Tuning an antibody against a DUF1858 protein

A lysine near the end of a helix, just ahead of a pair of glycines, is the landmark of this site on a DUF1858 domain-containing protein from Tissierellia. Around it lie methionines and acidic side chains.

Target sequence: MKLEKSTKIGELVEKYPEVKNFLKTLSPEYSNLDNPELFAMMKDIATLEMVAIKGGFEFDELKEKLENFINA

Starting antibody Fv: VH: QVQLVQSGAEVKKPGSSVKVSCKASGYTQDMFLMNWVRQAPGQGLEYLGIIIDKDGKTNYNEKFKGRVTITADKSTSTAYMELSSLRSEDTAVYYCARKIRIDGSSELNKYVWGQGTMVTVSS VL: DVVMTQSPLSLPVTLGQPASISCRSSQSLVDNMGFSSLYWFQQRPGQSPRRLIHQVSNRDSGVPDRFSGSGSGTDFTLKISRVEAEDVGVYYCMQDNGYHKTFGQGTKLEIK

Backbone model:
Amino acid sequence: MKLEKSTKIGELVEKYPEVKNFLKTLSPEYSNLDNPELFAMMKDIATLEMVAIKGGFEFDELKEKLENFINA
Amino acid sequence: QVQLVQSGAEVKKPGSSVKVSCKASGYTQDMFLMNWVRQAPGQGLEYLGIIIDKDGKTNYNEKFKGRVTITADKSTSTAYMELSSLRSEDTAVYYCARKIRIDGSSELNKYVWGQGTMVTVSS
Amino acid sequence: DVVMTQSPLSLPVTLGQPASISCRSSQSLVDNMGFSSLYWFQQRPGQSPRRLIHQVSNRDSGVPDRFSGSGSGTDFTLKISRVEAEDVGVYYCMQDNGYHKTFGQGTKLEIK
Repeated sequence: MKLEKSTKIGELVEKYPEVKNFLKTLSPEYSNLDNPELFAMMKDIATLEMVAIKGGFEFDELKEKLENFINA
Repeated sequence: QVQLVQSGAEVKKPGSSVKVSCKASGYTQDMFLMNWVRQAPGQGLEYLGIIIDKDGKTNYNEKFKGRVTITADKSTSTAYMELSSLRSEDTAVYYCARKIRIDGSSELNKYVWGQGTMVTVSS
Repeated sequence: DVVMTQSPLSLPVTLGQPASISCRSSQSLVDNMGFSSLYWFQQRPGQSPRRLIHQVSNRDSGVPDRFSGSGSGTDFTLKISRVEAEDVGVYYCMQDNGYHKTFGQGTKLEIK
């Protein structure tokens, strides 16, 4: 799938379920991805831009890390 | 170690502008996601805004929108905050701050603050 | 805008005694992708702020375990189990939704 600033986290995790655990290795700010209730609330709201800001990444930096993980 | 080093103190007249620099030293990832915060004498912390990405996207506190401009220059590892149409109530210490990631550590997320820049606006 | 309200604004404490600082938000901090969270900062006299707590309850590296954070939704608390002389300063809560940040007014902790 194409990773854009507007891509929703739910779309990404649905296609690549392993991304959830990968993101948690990148920042402690992503620990709430393990909470199913919080994730269900946010999966269609949270964009990759918001995810990048939260973890302290410039968007292209996070995008590169995600692409490398998905294509490994 | 990453340090954020700000430009020196400034004394300004009402109606003028000030531009404060914030230079990263040590290992530098980039100058984006730099936040700016101010503190008037004896007062609390007040958020100004953030430079978000390499395309120059920003988000400003509405109180300062139209007067504040935040930029970054990746080639010099320096972020800037410019505040125009200065008033006496803009007298404050201005800080840059951001999250810093430390790879290979359980402490992947640390907040680093600059030393602060005193801006005095007086007639 | 999310308004952060701290109480008390002034907190004189006897050395060795506990201290508790309350922070309330005008809206729930869970609503923006579960990443909207509450942070606590300490500013010692004459120094830049220092982050103590991230994501409500997680201590930053080098923060003594006498500091603890708790809360959810709109009500949050920073506790110091046994106040020491170096704890003098102003404490701020902050909400962070990624794009915008809002600080509480600050709580000045003093040794009486």

Every structure here was predicted, and every effect was computed from a modelled interface rather than measured. Binder residues are marked VH or VL and numbered sequentially along each chain, not by an antibody scheme. Unmarked residues are the target's.

The first mutant, VH D55Q/K57H in CDR-H2, was predicted to bind far more loosely than the start. VH Asp55 had formed a salt bridge with Lys5, and VH Lys57 another with Glu49. The mutant had no reliable binding pose. Losing complementary charges was a plausible cause, though the mutations were not tested separately.

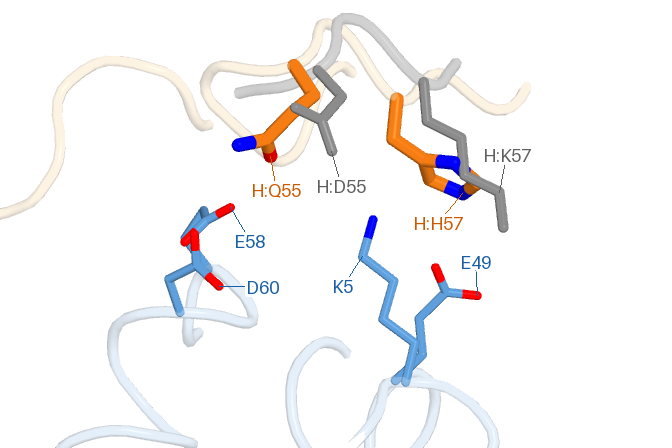
VH D55Q/K57H near target Lys5 and Glu49, with old side chains in gray, new ones in orange and target residues in blue. Each close-up shows one of several predicted models, with close polar atoms joined by dashes; the discussion ignores those that don't recur across predictions.

VH L33G with VL Y39F ranked far below the running best, still the start, in predicted binding. In CDR-H1, VH Leu33 had rested against Gly56 and Phe57, while VL Tyr39 in CDR-L1 had hydrogen-bonded to Glu29. Glycine removed a packing side chain and phenylalanine a hydroxyl. Either loss could explain why the complex became uncertain.

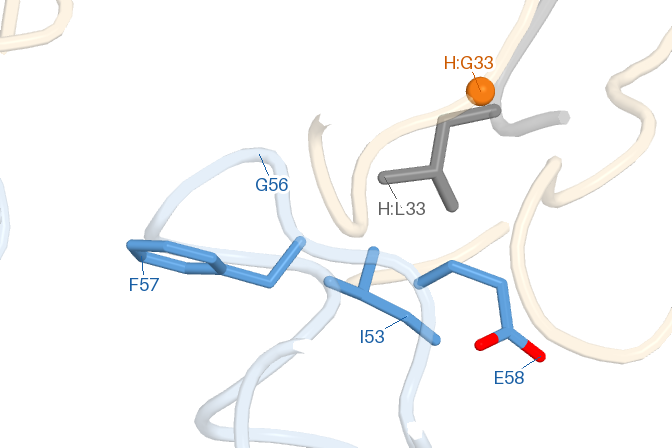
VH L33G beside target Ile53, Gly56 and Phe57.

The binder with VH D53W was computed to fall far short of the running best. This CDR-H2 aspartate had paired with Lys5 and touched Glu58, despite sitting near the like charge of Glu49. Tryptophan gave up the charge and added bulk that may not have fitted, and no convincing pose emerged.

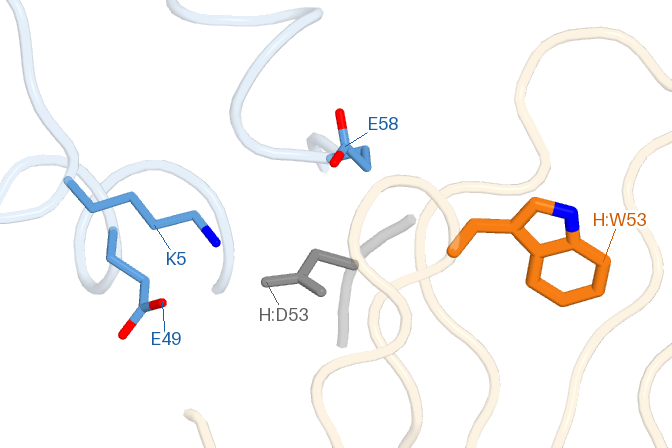
VH D53W among target Lys5, Glu49 and Glu58.

Under VH F32L with VL M33Y, the predicted interaction was disfavoured. In CDR-H1, VH Leu32 still touched Glu58. In CDR-L1, VL Met33 had lain against Met42 and Met50, but the stiffer tyrosine kept only Met50. VL Val30 gained Met41, while VH Leu33 lost Phe57, VH Asp53 lost Glu58 and VH Lys99 lost its salt bridge to Glu29, suggesting a wider shift in fit.

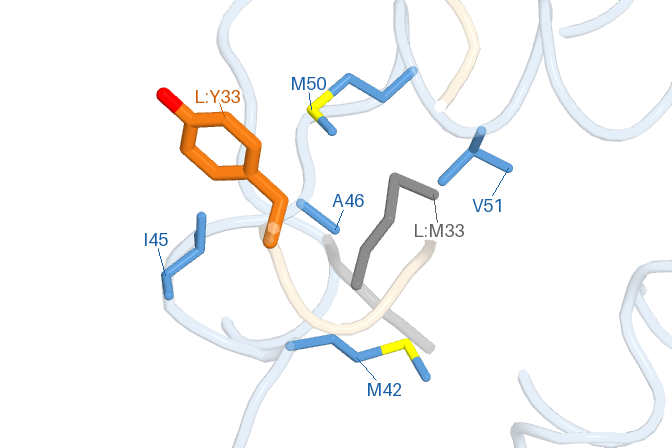
VL M33Y near target Met42, Ile45 and Met50.

VH R101V in CDR-H3 made the binder much looser in the prediction. The arginine had hydrogen-bonded to the Gly56 backbone, leaned on Phe57 and formed a salt bridge with Glu61. Valine has neither the reach nor the charge for that role, which probably explained why the antibody could not be placed with confidence.

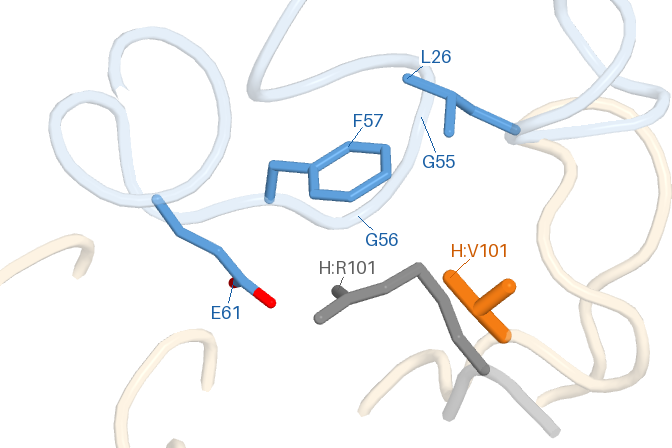
VH R101V with target Gly56, Phe57 and Glu61.

VH L108Y, also in CDR-H3, stood about level with the running best in predicted binding and was not kept. Leucine had packed against Pro28, whereas tyrosine only grazed it. A new hydrogen bond from VL Gln55 to Glu29 may have offset the loss.

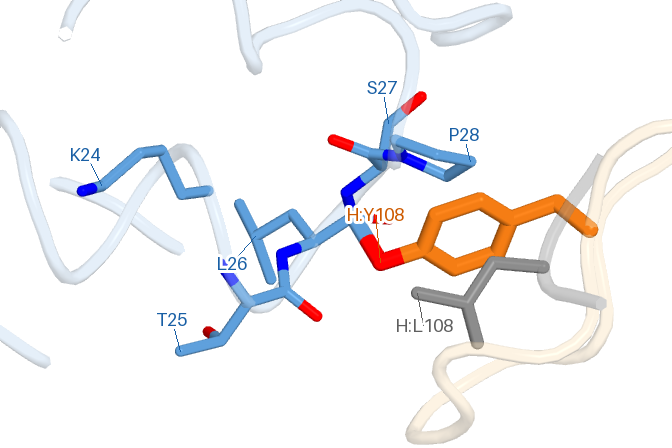
VH L108Y beside target Ser27 and Pro28.

The binder with VH L108S and VL Q55N was predicted to outbind the start and became the running best. VH Ser108 kept the Pro28 contact. In CDR-L2, the shorter VL Asn55 retained a hydrogen bond to the Glu29 backbone, gave up packing there and traded a bond to Ser31 for one to Lys54. VL Ser37 also bonded to Lys54, while VH Asp53 slipped off Glu58. Better polar partners for the target lysine may have helped, but neither mutation could be credited alone.

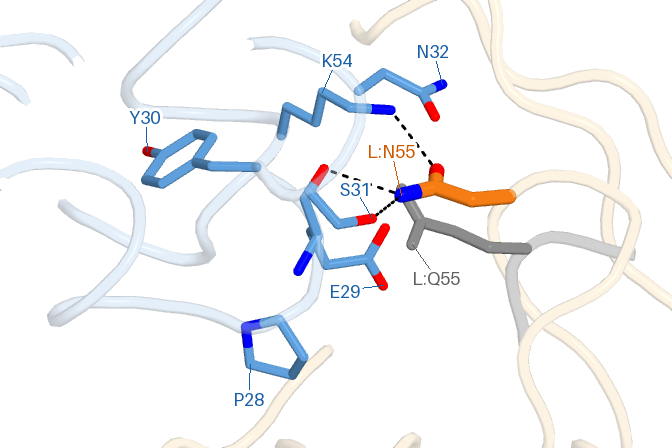
VL Q55N among target Glu29, Ser31 and Lys54.

With VH R98M/N109D in CDR-H3, modelled binding was strongly disfavoured. In the new running best, VH Arg98 had hydrogen-bonded to the Gly56 backbone, and VH Asn109 to Ser27 and the Gly55 backbone. Neither replacement side chain could donate such bonds, a possible reason why no dependable pose was found.

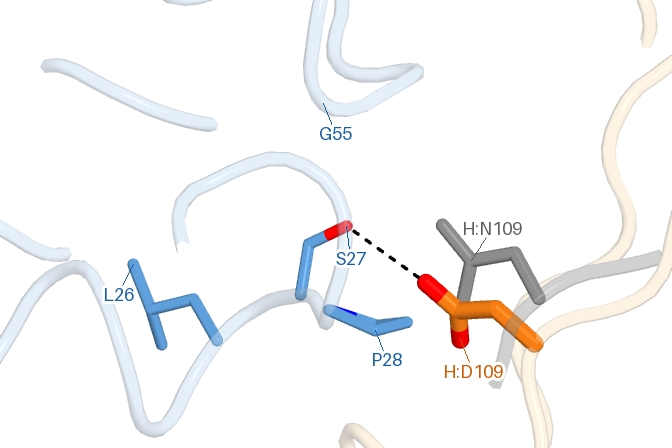
VH N109D near target Ser27, Pro28 and Gly55.

VH N109S with VL M33G was expected to give a far looser binder than the running best. Serine shortened the side chain that had reached Ser27 and Gly55, and glycine replaced a methionine that had only brushed Ile45 and Met50. The pose became uncertain, perhaps through lost hydrogen bonds or a floppier CDR-L1.

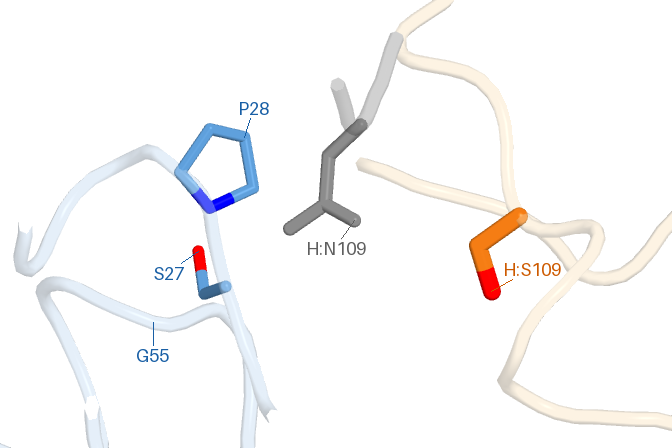
VH N109S with target Ser27, Pro28 and Gly55.

VH K99N/R101K trailed the running best by a wide margin in predicted binding. In CDR-H3, VH Lys99 had paired with Glu29, touched Gly56 and bonded to the Lys54 backbone. Asparagine removed its charge and reach. Lysine at VH 101 kept a charge but lacked the broad guanidinium group of the arginine that had spanned Gly56, Phe57 and Glu61. Without a reliable structure, the blame could not be divided.

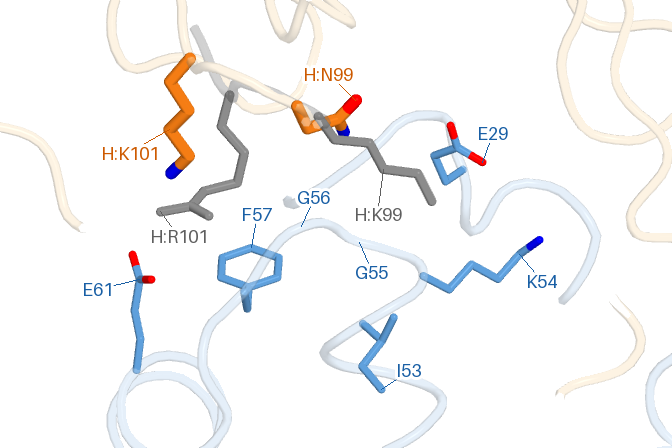
VH K99N/R101K near target Glu29, Lys54, Gly56 and Glu61.

The binder with VH D53N was predicted to underperform the running best severely. The aspartate's salt bridge to Lys5 gave way to faint contact with Lys5 and Glu49, and both VH Lys57 and VL Tyr99 stopped packing against Glu49. Since asparagine is nearly the same size, the charge appeared to matter more than any repulsion from Glu49.

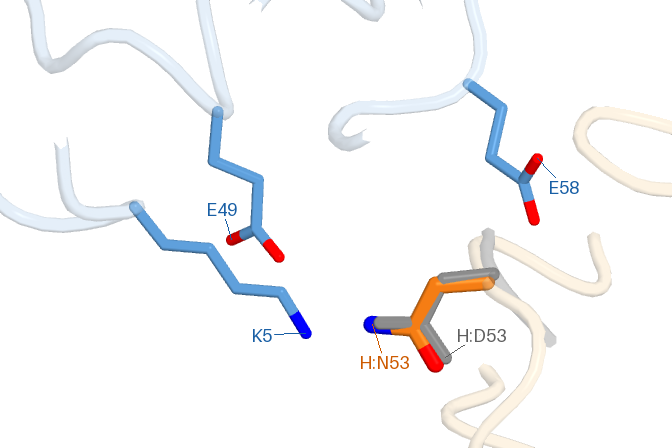
VH D53N among target Lys5, Glu49 and Glu58.

Under VH K99L/N109V, the computed interaction was favoured, and both mutations were carried forward. VH Leu99 gave up the salt bridge and backbone bond to pack against Glu29 and Gly55. VH Val109 exchanged its hydrogen bonds for contact with Pro28. Elsewhere, VH Asp53 and VH Lys54 settled against Glu58, VL Tyr39 replaced VL Ser37 as a partner for target Lys54, and VH Arg101 lost its packing against Gly56. Together, the nonpolar side chains may have been cheaper to bury, since polar groups must first shed their water.

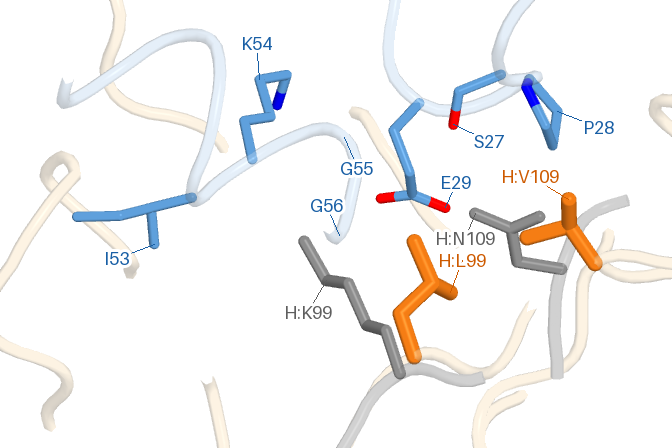
VH K99L/N109V beside target Pro28, Glu29 and Gly55.

VH R101V, tried on this new background, again made predicted binding far looser. The arginine had still engaged Gly56, Phe57 and Glu61, and without it no trustworthy pose remained. The new packing nearby apparently could not compensate.

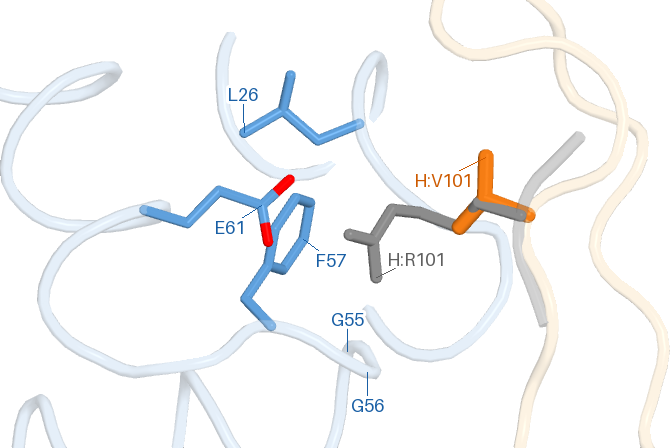
VH R101V near target Gly55, Gly56, Phe57 and Glu61.

VH R98G/V109I placed far behind the running best in modelled binding. Glycine removed the side chain that had bonded to the Gly56 backbone, and isoleucine added bulk beside Pro28. The complex could not be confidently modelled. Both mutants lacking VH Arg98 fared poorly, but both also changed VH 109, so the arginine's importance remained an inference.

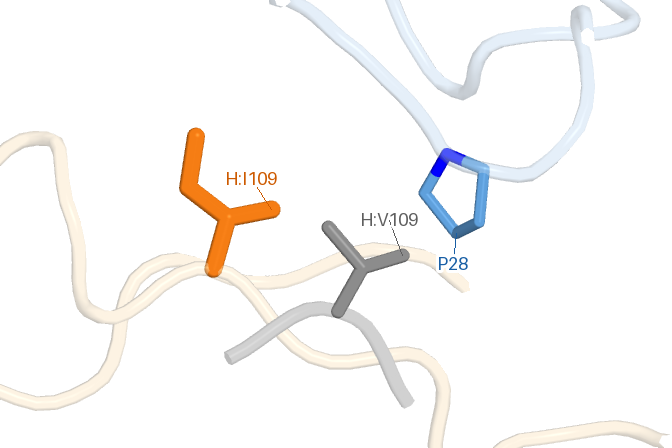
VH V109I next to target Pro28.

The binder with VL G34F was predicted to outbind the running best, and the mutation was kept. This CDR-L1 glycine had only skimmed Leu38, Met42 and Ile45. Phenylalanine nestled against Met42, Met50, Val51 and Lys54, and VL Ser37 regained its hydrogen bond to Lys54. The ring probably covered a hydrophobic patch that glycine had left unfilled.

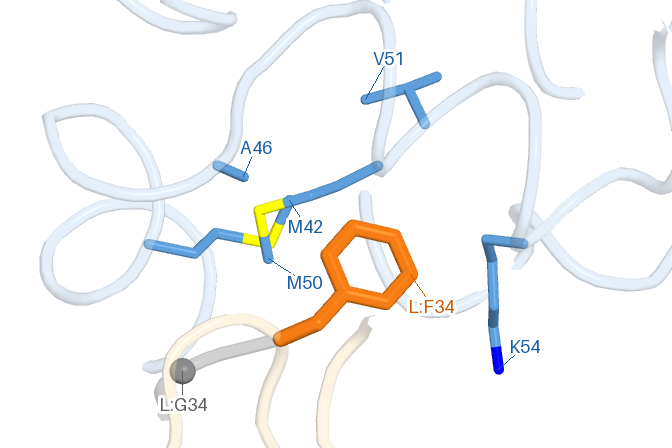
VL G34F among target Met42, Met50, Val51 and Lys54.

That mutant was the best overall, with predicted binding far better than the start. It carried VH K99L/L108S/N109V and VL G34F/Q55N.

Final sequence: VH: QVQLVQSGAEVKKPGSSVKVSCKASGYTQDMFLMNWVRQAPGQGLEYLGIIIDKDGKTNYNEKFKGRVTITADKSTSTAYMELSSLRSEDTAVYYCARLIRIDGSSESVKYVWGQGTMVTVSS VL: DVVMTQSPLSLPVTLGQPASISCRSSQSLVDNMFFSSLYWFQQRPGQSPRRLIHNVSNRDSGVPDRFSGSGSGTDFTLKISRVEAEDVGVYYCMQDNGYHKTFGQGTKLEIK

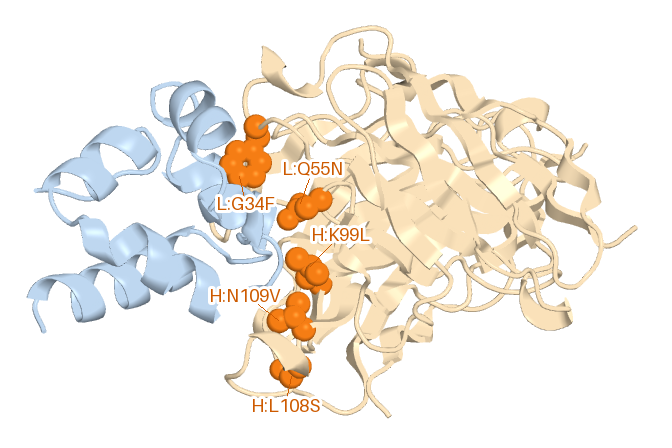
The final complex, with the target in pale blue, the binder in pale orange and side chains that differ from the start as orange spheres.

For this target, the predictions most clearly favoured an aromatic ring at VL 34 against the methionine patch, a small acid at VH 53 facing Lys5, and arginine at VH 101 along Gly55, Gly56 and Phe57. That arginine's salt bridge to Glu61 was absent from the final model, so its backbone bonds and packing may matter more. Paired mutations supported aliphatic side chains at VH 99 and VH 109, by Glu29 and Pro28, and serine at VH 108 together with an asparagine at VL 55 that reached Lys54.

The predictions argued against neutralising VH Asp53 or cutting VH Arg101 down to valine. Less directly, they warned against stripping out the CDR-H2 charges, the packing of VH Leu33, or the hydrogen bond donors VH Arg98 and VL Tyr39. Aromatic bulk was no general remedy: it brought a predicted gain only at VL 34, where a hydrophobic surface lay ready to receive it.